# A nanobody against a DinB-like protein, swap by swap

The target was a DinB-like domain-containing protein from a Parcubacteria group bacterium, possibly a single domain of it: MFNEFNFIHPKMSEKDMKSFGFWEDKDSAWHIEDVWCMAHIMHLAGVFPSVGIARKNGWNKPISNGFSEFTVGKGKKKVFILNNFA

The starting binder was a 120-residue nanobody: QVQLVESGGGLVQAGGSLRLSCAASGSVSRFFSMGWYRQAPGKQREVVATSRITGKTNYADSVKGRFTISRDNDKNTVDLQMNNLKPEDTADYYCRALTLSSDDGYDDYWGQGTQVTVSS

Folding the sequences together gives this model.
Amino acid sequence: MFNEFNFIHPKMSEKDMKSFGFWEDKDSAWHIEDVWCMAHIMHLAGVFPSVGIARKNGWNKPISNGFSEFTVGKGKKKVFILNNFA
Amino acid sequence: QVQLVESGGGLVQAGGSLRLSCAASGSVSRFFSMGWYRQAPGKQREVVATSRITGKTNYADSVKGRFTISRDNDKNTVDLQMNNLKPEDTADYYCRALTLSSDDGYDDYWGQGTQVTVSS
Repeated sequence: MFNEFNFIHPKMSEKDMKSFGFWEDKDSAWHIEDVWCMAHIMHLAGVFPSVGIARKNGWNKPISNGFSEFTVGKGKKKVFILNNFA
Repeated sequence: QVQLVESGGGLVQAGGSLRLSCAASGSVSRFFSMGWYRQAPGKQREVVATSRITGKTNYADSVKGRFTISRDNDKNTVDLQMNNLKPEDTADYYCRALTLSSDDGYDDYWGQGTQVTVSS
């Protein structure tokens, strides 16, 4: 099993997260904040030691809308983003 | 719009097996989550198993090791293989699916249910 890092739109309640299968005792999950960009995602997922370093490495860009998933760290980390469901 | 159609319910003796299937019809791209819920007479509806689009699965403690959820994203189907059935598994079983909406939100779909009865 990968180390999973889940980044969820702030309008999804904790009850709705369970309905999507994000069980609180089995998954890491963060509510996305308005000021975040992909660098925050990469830092919180442990890919870079700071937001600043992540920005310098090409992640100073908006968080993608909708559902995204990708693997980082040579397949050891899996990032899930559920943002702006539109 | 989306319709969920369950099948596979019925009467089975304790120790037996059943396979429930749920197929989504209509025009949808992807479901974030599909799963099975059940409601026994006089009880609240409870989650049995869920499968996220990512492949991660979760099970209620009472069914772990006996039930297996499986999902085919190409066909938009989710199945529940129920082995070593017990009378306590008797319930109406409901398929549920969650997808994105056109708004800043999500759509929640339920099937009509299929009855499973396990006789002793």

Residues are numbered sequentially along each chain, without an antibody numbering scheme. Every structure and binding outcome here came from computation, and none was measured in an experiment.

The site on the target combined a helical stretch including D16, S19 and F20, a loop from G21 to D25, and strands bearing E4, F67, F80 and L82. At the start, the binder's CDR1 lay against the target's F67 and L82, CDR2 reached from the strands to the loop, and CDR3 met the helix and the nearby H9 and F85. Each candidate was built from, and compared with, the best design so far, called the template.

## CDR3 and the aromatic patch

According to the prediction, the G105L candidate bound no differently from the template. The CDR3 glycine had only grazed the target's F85, whereas leucine lay against the target's H9, K11, M12, L82 and N84. The binder's D104 also gained a backbone hydrogen bond to target N84. Extra contact did not amount to a better design, and the template stayed.

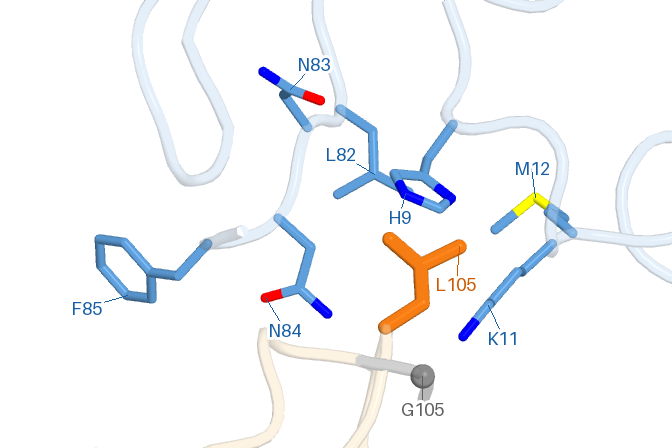
G105L near the target's H9, K11, M12 and F85, with the old side chain gray, the new one orange and target residues blue. Only one of the repeated predictions is pictured each time, with dashes for its possible hydrogen bonds; the text goes by what most predictions agree on, which may be fewer bonds.

What S33Q+R52K+L98Q did to predicted binding was reduce it, and the swaps were dropped. In the template, the binder's S33 (CDR1) and L98 (CDR3) adjoined target F20, while R52 (CDR2) formed salt bridges with target E4 and D27 and rested on F22. The candidate had no reliable pose. Polar glutamines may have suited the aromatic ring poorly, or lysine may have lacked arginine's hydrogen-bonding geometry, but the three effects could not be separated.

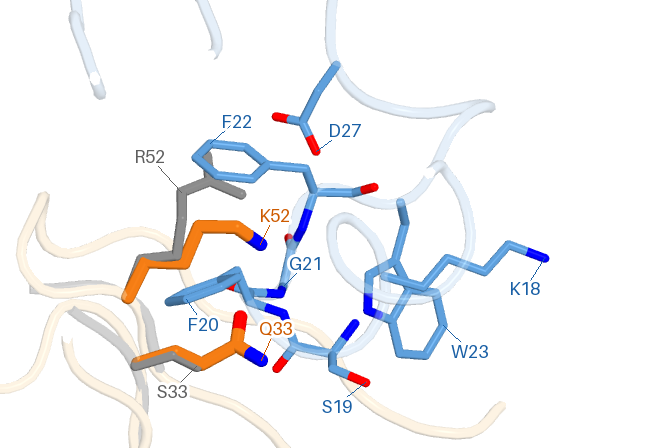
R52K and S33Q overlaid on the template's pose, near the target's F20, F22 and D27.

Modelling R30W suggested unchanged binding. In CDR1, arginine and tryptophan both leaned on the target's F67. Small additions elsewhere, including a hydrogen bond from the binder's T50 to the backbone of target S19, brought no net benefit, so arginine stayed.

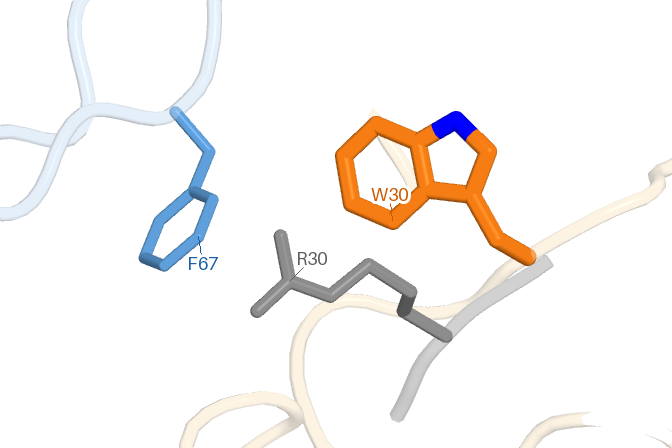
R30W beside the target's F67.

Under G105Y, the computed affinity did not move. Tyrosine rested on the target's K11, where glycine had merely brushed target F85. With two large side chains now tolerated but unrewarded, this position seemed peripheral, and glycine remained.

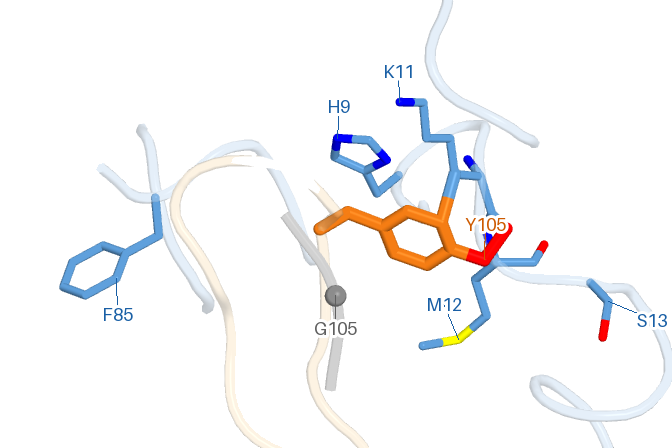
G105Y with the target's H9, K11, M12 and F85.

With R96K in place, the binder matched the template in the prediction. This CDR3 arginine had hardly reached the target's S19, and lysine settled against target F20 instead. The swap preserved the charge and exchanged one modest contact for another. It was not kept.

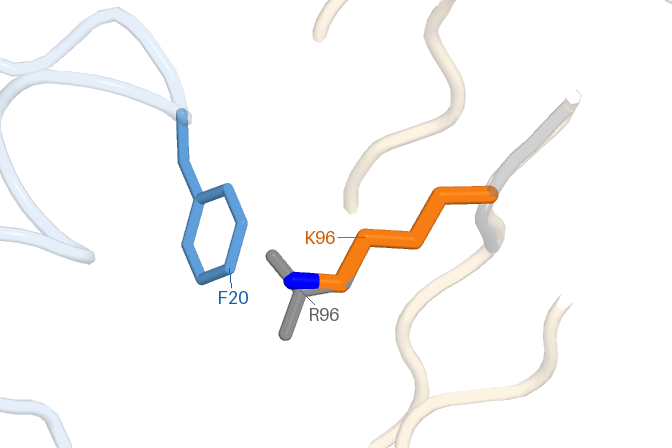
R96K beside the target's F20, with the old binder overlaid on the new pose.

For N58Y+L98I+Y106F, the modelled interface bound worse, and the template stood. The binder's N58, in CDR2, had hydrogen-bonded to the backbone of target G21 and touched W23. Binder L98 had covered target F20, while Y106 lay on the target's M12, D16 and F20 and hydrogen-bonded to D16. No dependable pose emerged. The swaps altered two hydrogen-bonding groups and moved a side-chain branch, and any of these changes could have mattered.

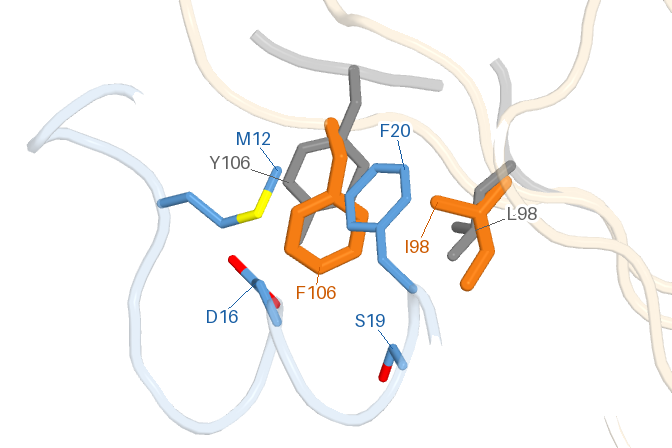
Y106F and L98I overlaid on the template's pose, near the target's M12, D16 and F20.

## The rim and the F20 region

According to the prediction, D104E bound better than the template. The CDR3 aspartate had hydrogen-bonded to the target's H9. Glutamate kept that bond and also nestled against target H9, F85 and A86. Its extra methylene probably let it reach more surface without giving up its polar partner. This candidate became the template.

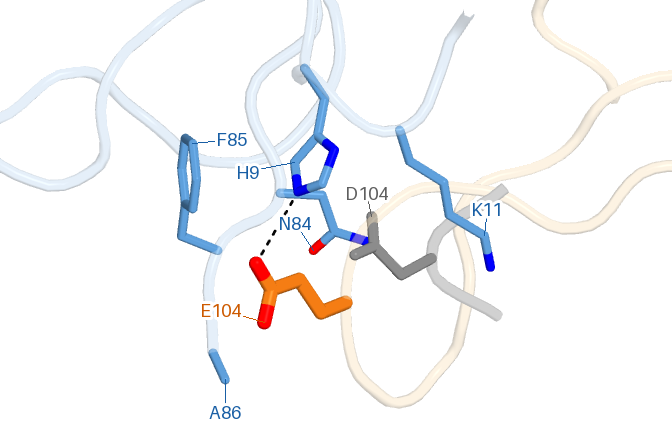
D104E among the target's H9, F85 and A86.

What S33F did to computed binding was essentially nothing. Serine already touched the target's F20, and phenylalanine extended the contact to target F22. There was evidently room for a ring, but the contacts did not explain why it earned nothing. Serine was retained.

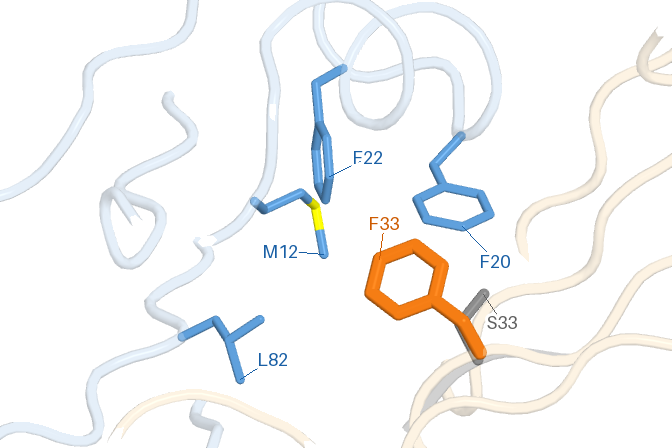
S33F beside the target's F20 and F22.

Modelling T50L+N58F+Y106N suggested much poorer binding, and the candidate was set aside. In the template, the binder's T50 (CDR2) hydrogen-bonded to the backbone of target S19 and touched F20, binder N58 lay on target G21, and binder Y106 on target M12. The candidate could not be placed with confidence. Leucine cannot supply threonine's hydroxyl, and both CDR2 swaps added bulk near the target's backbone. These were plausible costs, though neither was tested alone.

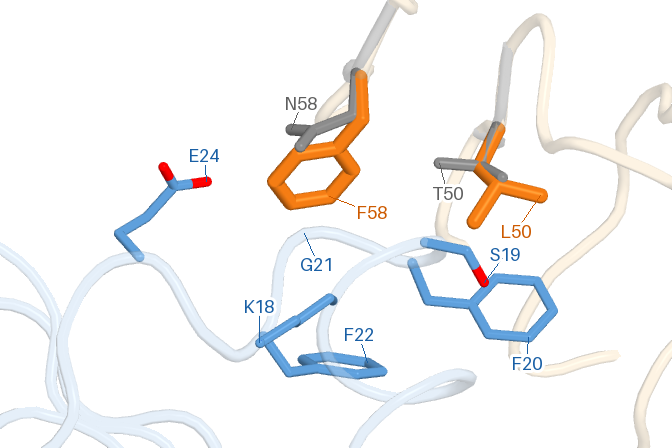
N58F and T50L overlaid on the template's pose, near the target's S19, F20 and G21.

## CDR2, the strands and the helix

Under R52H, predicted affinity fell steeply. Arginine had made a salt bridge with the target's E4, hydrogen-bonded to N6 and lain against F22, whereas the histidine candidate had no trustworthy pose. Histidine is shorter and mostly uncharged at neutral pH, so it probably could not do all three jobs. This single swap showed that the model depended on R52, which stayed.

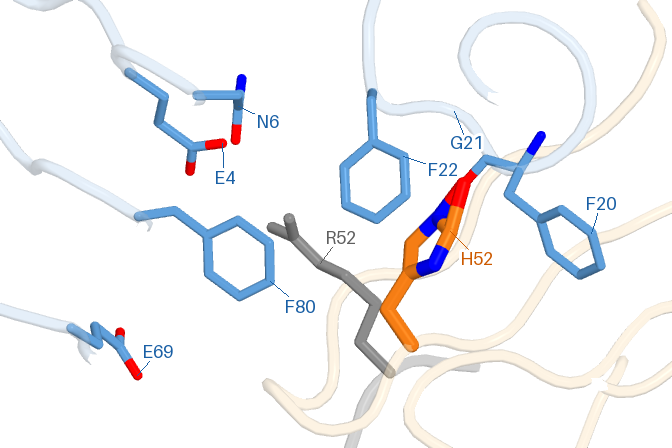
R52H with the target's E4, N6 and F22.

With Y106D in place, the binder was predicted to match the template. Tyrosine had rested on the target's M12, and aspartate made no lasting contact. Elsewhere, the binder's L100 gained a backbone hydrogen bond with target F67, while binder G105 lost one to target N84. The ring appeared dispensable in this template, although the swap was not adopted.

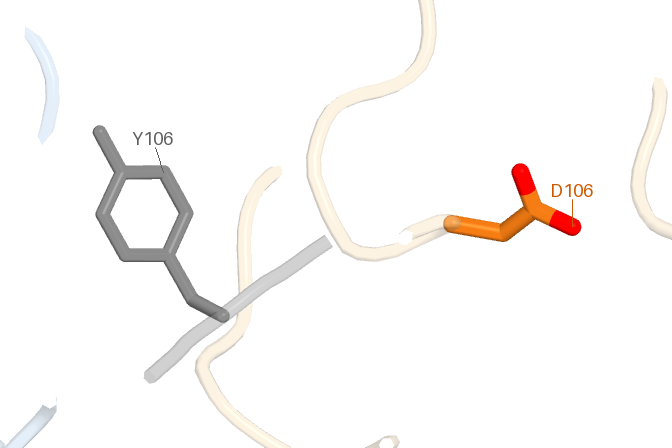
Y106D, with the old binder overlaid on the new pose and no target residue close enough to draw.

For I53E, the computed interface bound far worse. This CDR2 isoleucine had sat against the target's F67, and with glutamate the model found no convincing pose. A carboxylate is costly to strip of water, and a phenyl ring offers little in return, which likely explained the loss. Isoleucine was kept.

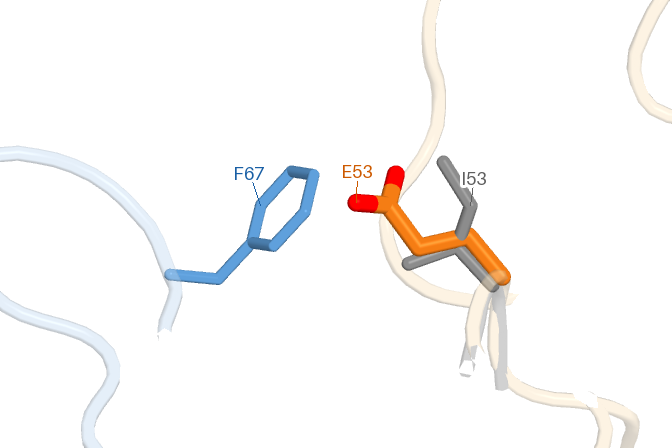
I53E overlaid on the template's pose, beside the target's F67.

According to the prediction, T54S bound far better than the template. In CDR2, threonine had touched the target's E69, whereas serine hydrogen-bonded to target E4 and fitted against E4 and F80. The binder's R52 gained a salt bridge with target D25, its L100 a backbone hydrogen bond with target F67, and its S102 a contact with target N65. Binder G105 lost its backbone bond to target N84. Removing one methyl group may have let the hydroxyl find E4 and the whole binder seat differently. The candidate became the template.

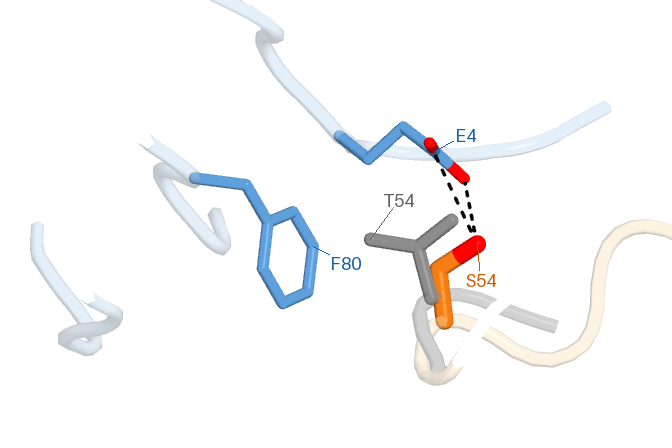
T54S beside the target's E4 and F80, with the old binder overlaid on the new pose.

## Around F20 and F67

What S33T+S102A+Y106M did to predicted binding was improve it. At binder position 33, the hydrogen bond shifted from the backbone of target S19 to that of F20, and contact with F20 persisted. In CDR3, alanine 102 touched target N65 as serine had. Methionine 106 stayed on the target's D16 and F20, giving up tyrosine's hydrogen bond to D16 and its contact with F85. The binder's T50 also lost touch with target W23. A snugger fit around F20 was possible, but the contacts did not clearly explain the gain, and no swap could take sole credit. All three entered the template.

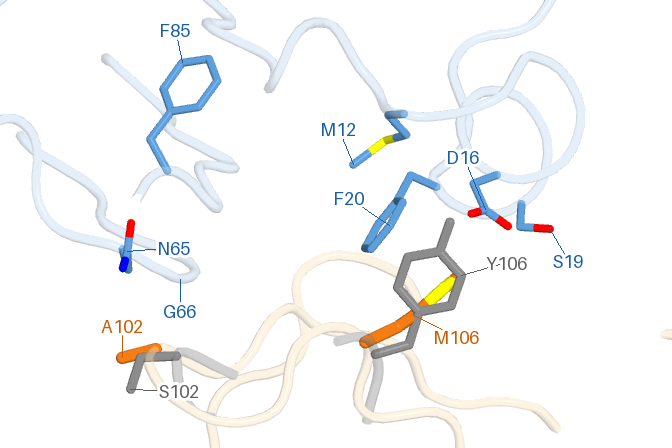
Y106M and S102A with the target's D16, F20 and N65.

Modelling R52E+L98I+S101F suggested much weaker binding, so the template was unchanged. The binder's R52 had bridged to target E4 and D25, lain along F20 to F22 and hydrogen-bonded to the G21 backbone. Binder L98 had covered target S19 and F20, while S101, in CDR3, scarcely met target G66. No credible pose was found. Placing a negative charge by two acidic residues was the obvious suspect, consistent with R52H, though the other swaps may have contributed.

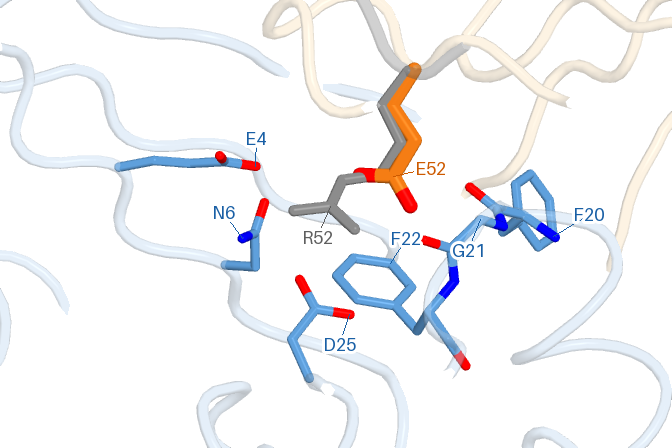
R52E overlaid on the template's pose, near the target's E4, F22 and D25.

Under L100G, modelled affinity moved downward. The CDR3 leucine had packed against the target's G66, L82 and N83 and shared a backbone hydrogen bond with F67. Glycine only skimmed that surface. The binder's R52 also lost its salt bridge to target D25 and its A102 left target N65, although T50 regained contact with target W23. Leucine probably both filled space and steadied the loop, and it was retained.

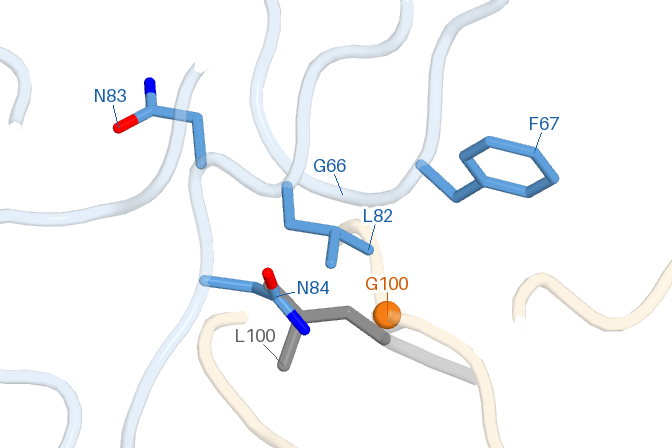
L100G among the target's G66, F67, L82 and N83.

With F32M in place, the binder matched the template in the prediction. Both CDR1 side chains contacted the target's F20, F22, F67, F80 and L82, suggesting that hydrophobic bulk mattered more than aromaticity. Among other shifts, the binder's R52 traded target D25 for D27, its N58 hydrogen-bonded to D27, and its K64 approached the like charge of target K26. Phenylalanine stayed.

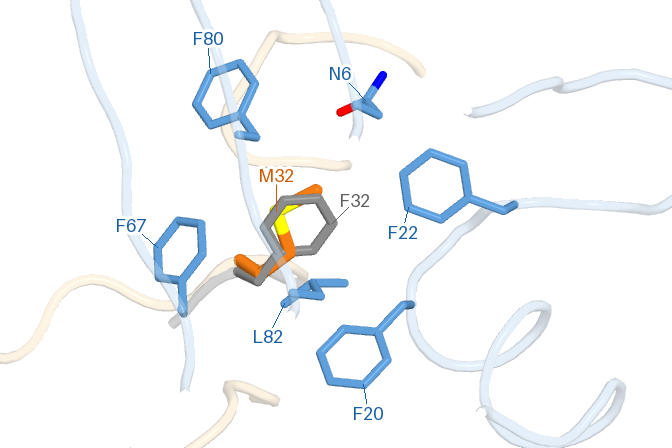
F32M among the target's F20, F22, F67, F80 and L82.

## The whole interface

The best design carried S33T+T54S+S102A+D104E+Y106M and was predicted to bind far better than the start, with a confidently modelled interface.

Its sequence was: QVQLVESGGGLVQAGGSLRLSCAASGSVSRFFTMGWYRQAPGKQREVVATSRISGKTNYADSVKGRFTISRDNDKNTVDLQMNNLKPEDTADYYCRALTLSADEGMDDYWGQGTQVTVSS

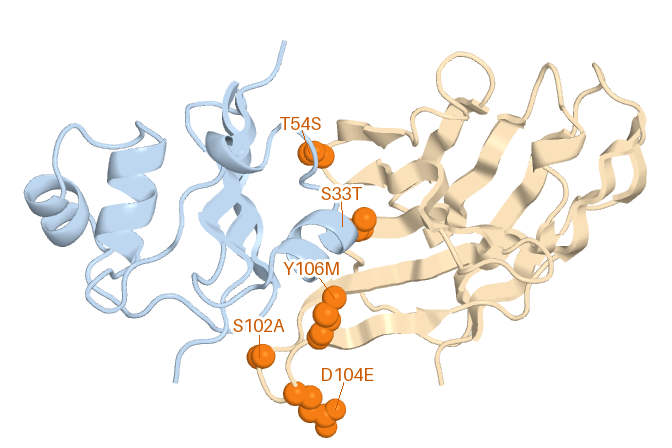
The final complex, with the target pale blue, the binder pale orange and side chains that differ from the start as orange spheres.

The predictions favored hydrophobic cover for the target's F20, F22, F67, F80 and L82. That came from phenylalanine or methionine at binder position 32, isoleucine at 53 and leucine at 100, whose backbone also paired with target F67. Binder L98 lay on target F20, but was never changed alone.

Beside that patch, the predictions favored arginine at binder position 52, reaching the target's E4 and D25, and serine at 54, hydrogen-bonding to E4. Glutamate was preferred to aspartate at 104, although its contacts were not among those of the final interface. T33, A102 and M106 were favored as a set.

The changes to avoid, by these predictions, were losing the binder's arginine at 52, putting an acid against target F67 and stripping the side chain from binder position 100. Larger side chains at binder positions 30 and 105, or a ring at 33, brought no predicted gain. The modelled target rewarded small adjustments of fit around an intact hydrophobic core and a well-placed positive charge.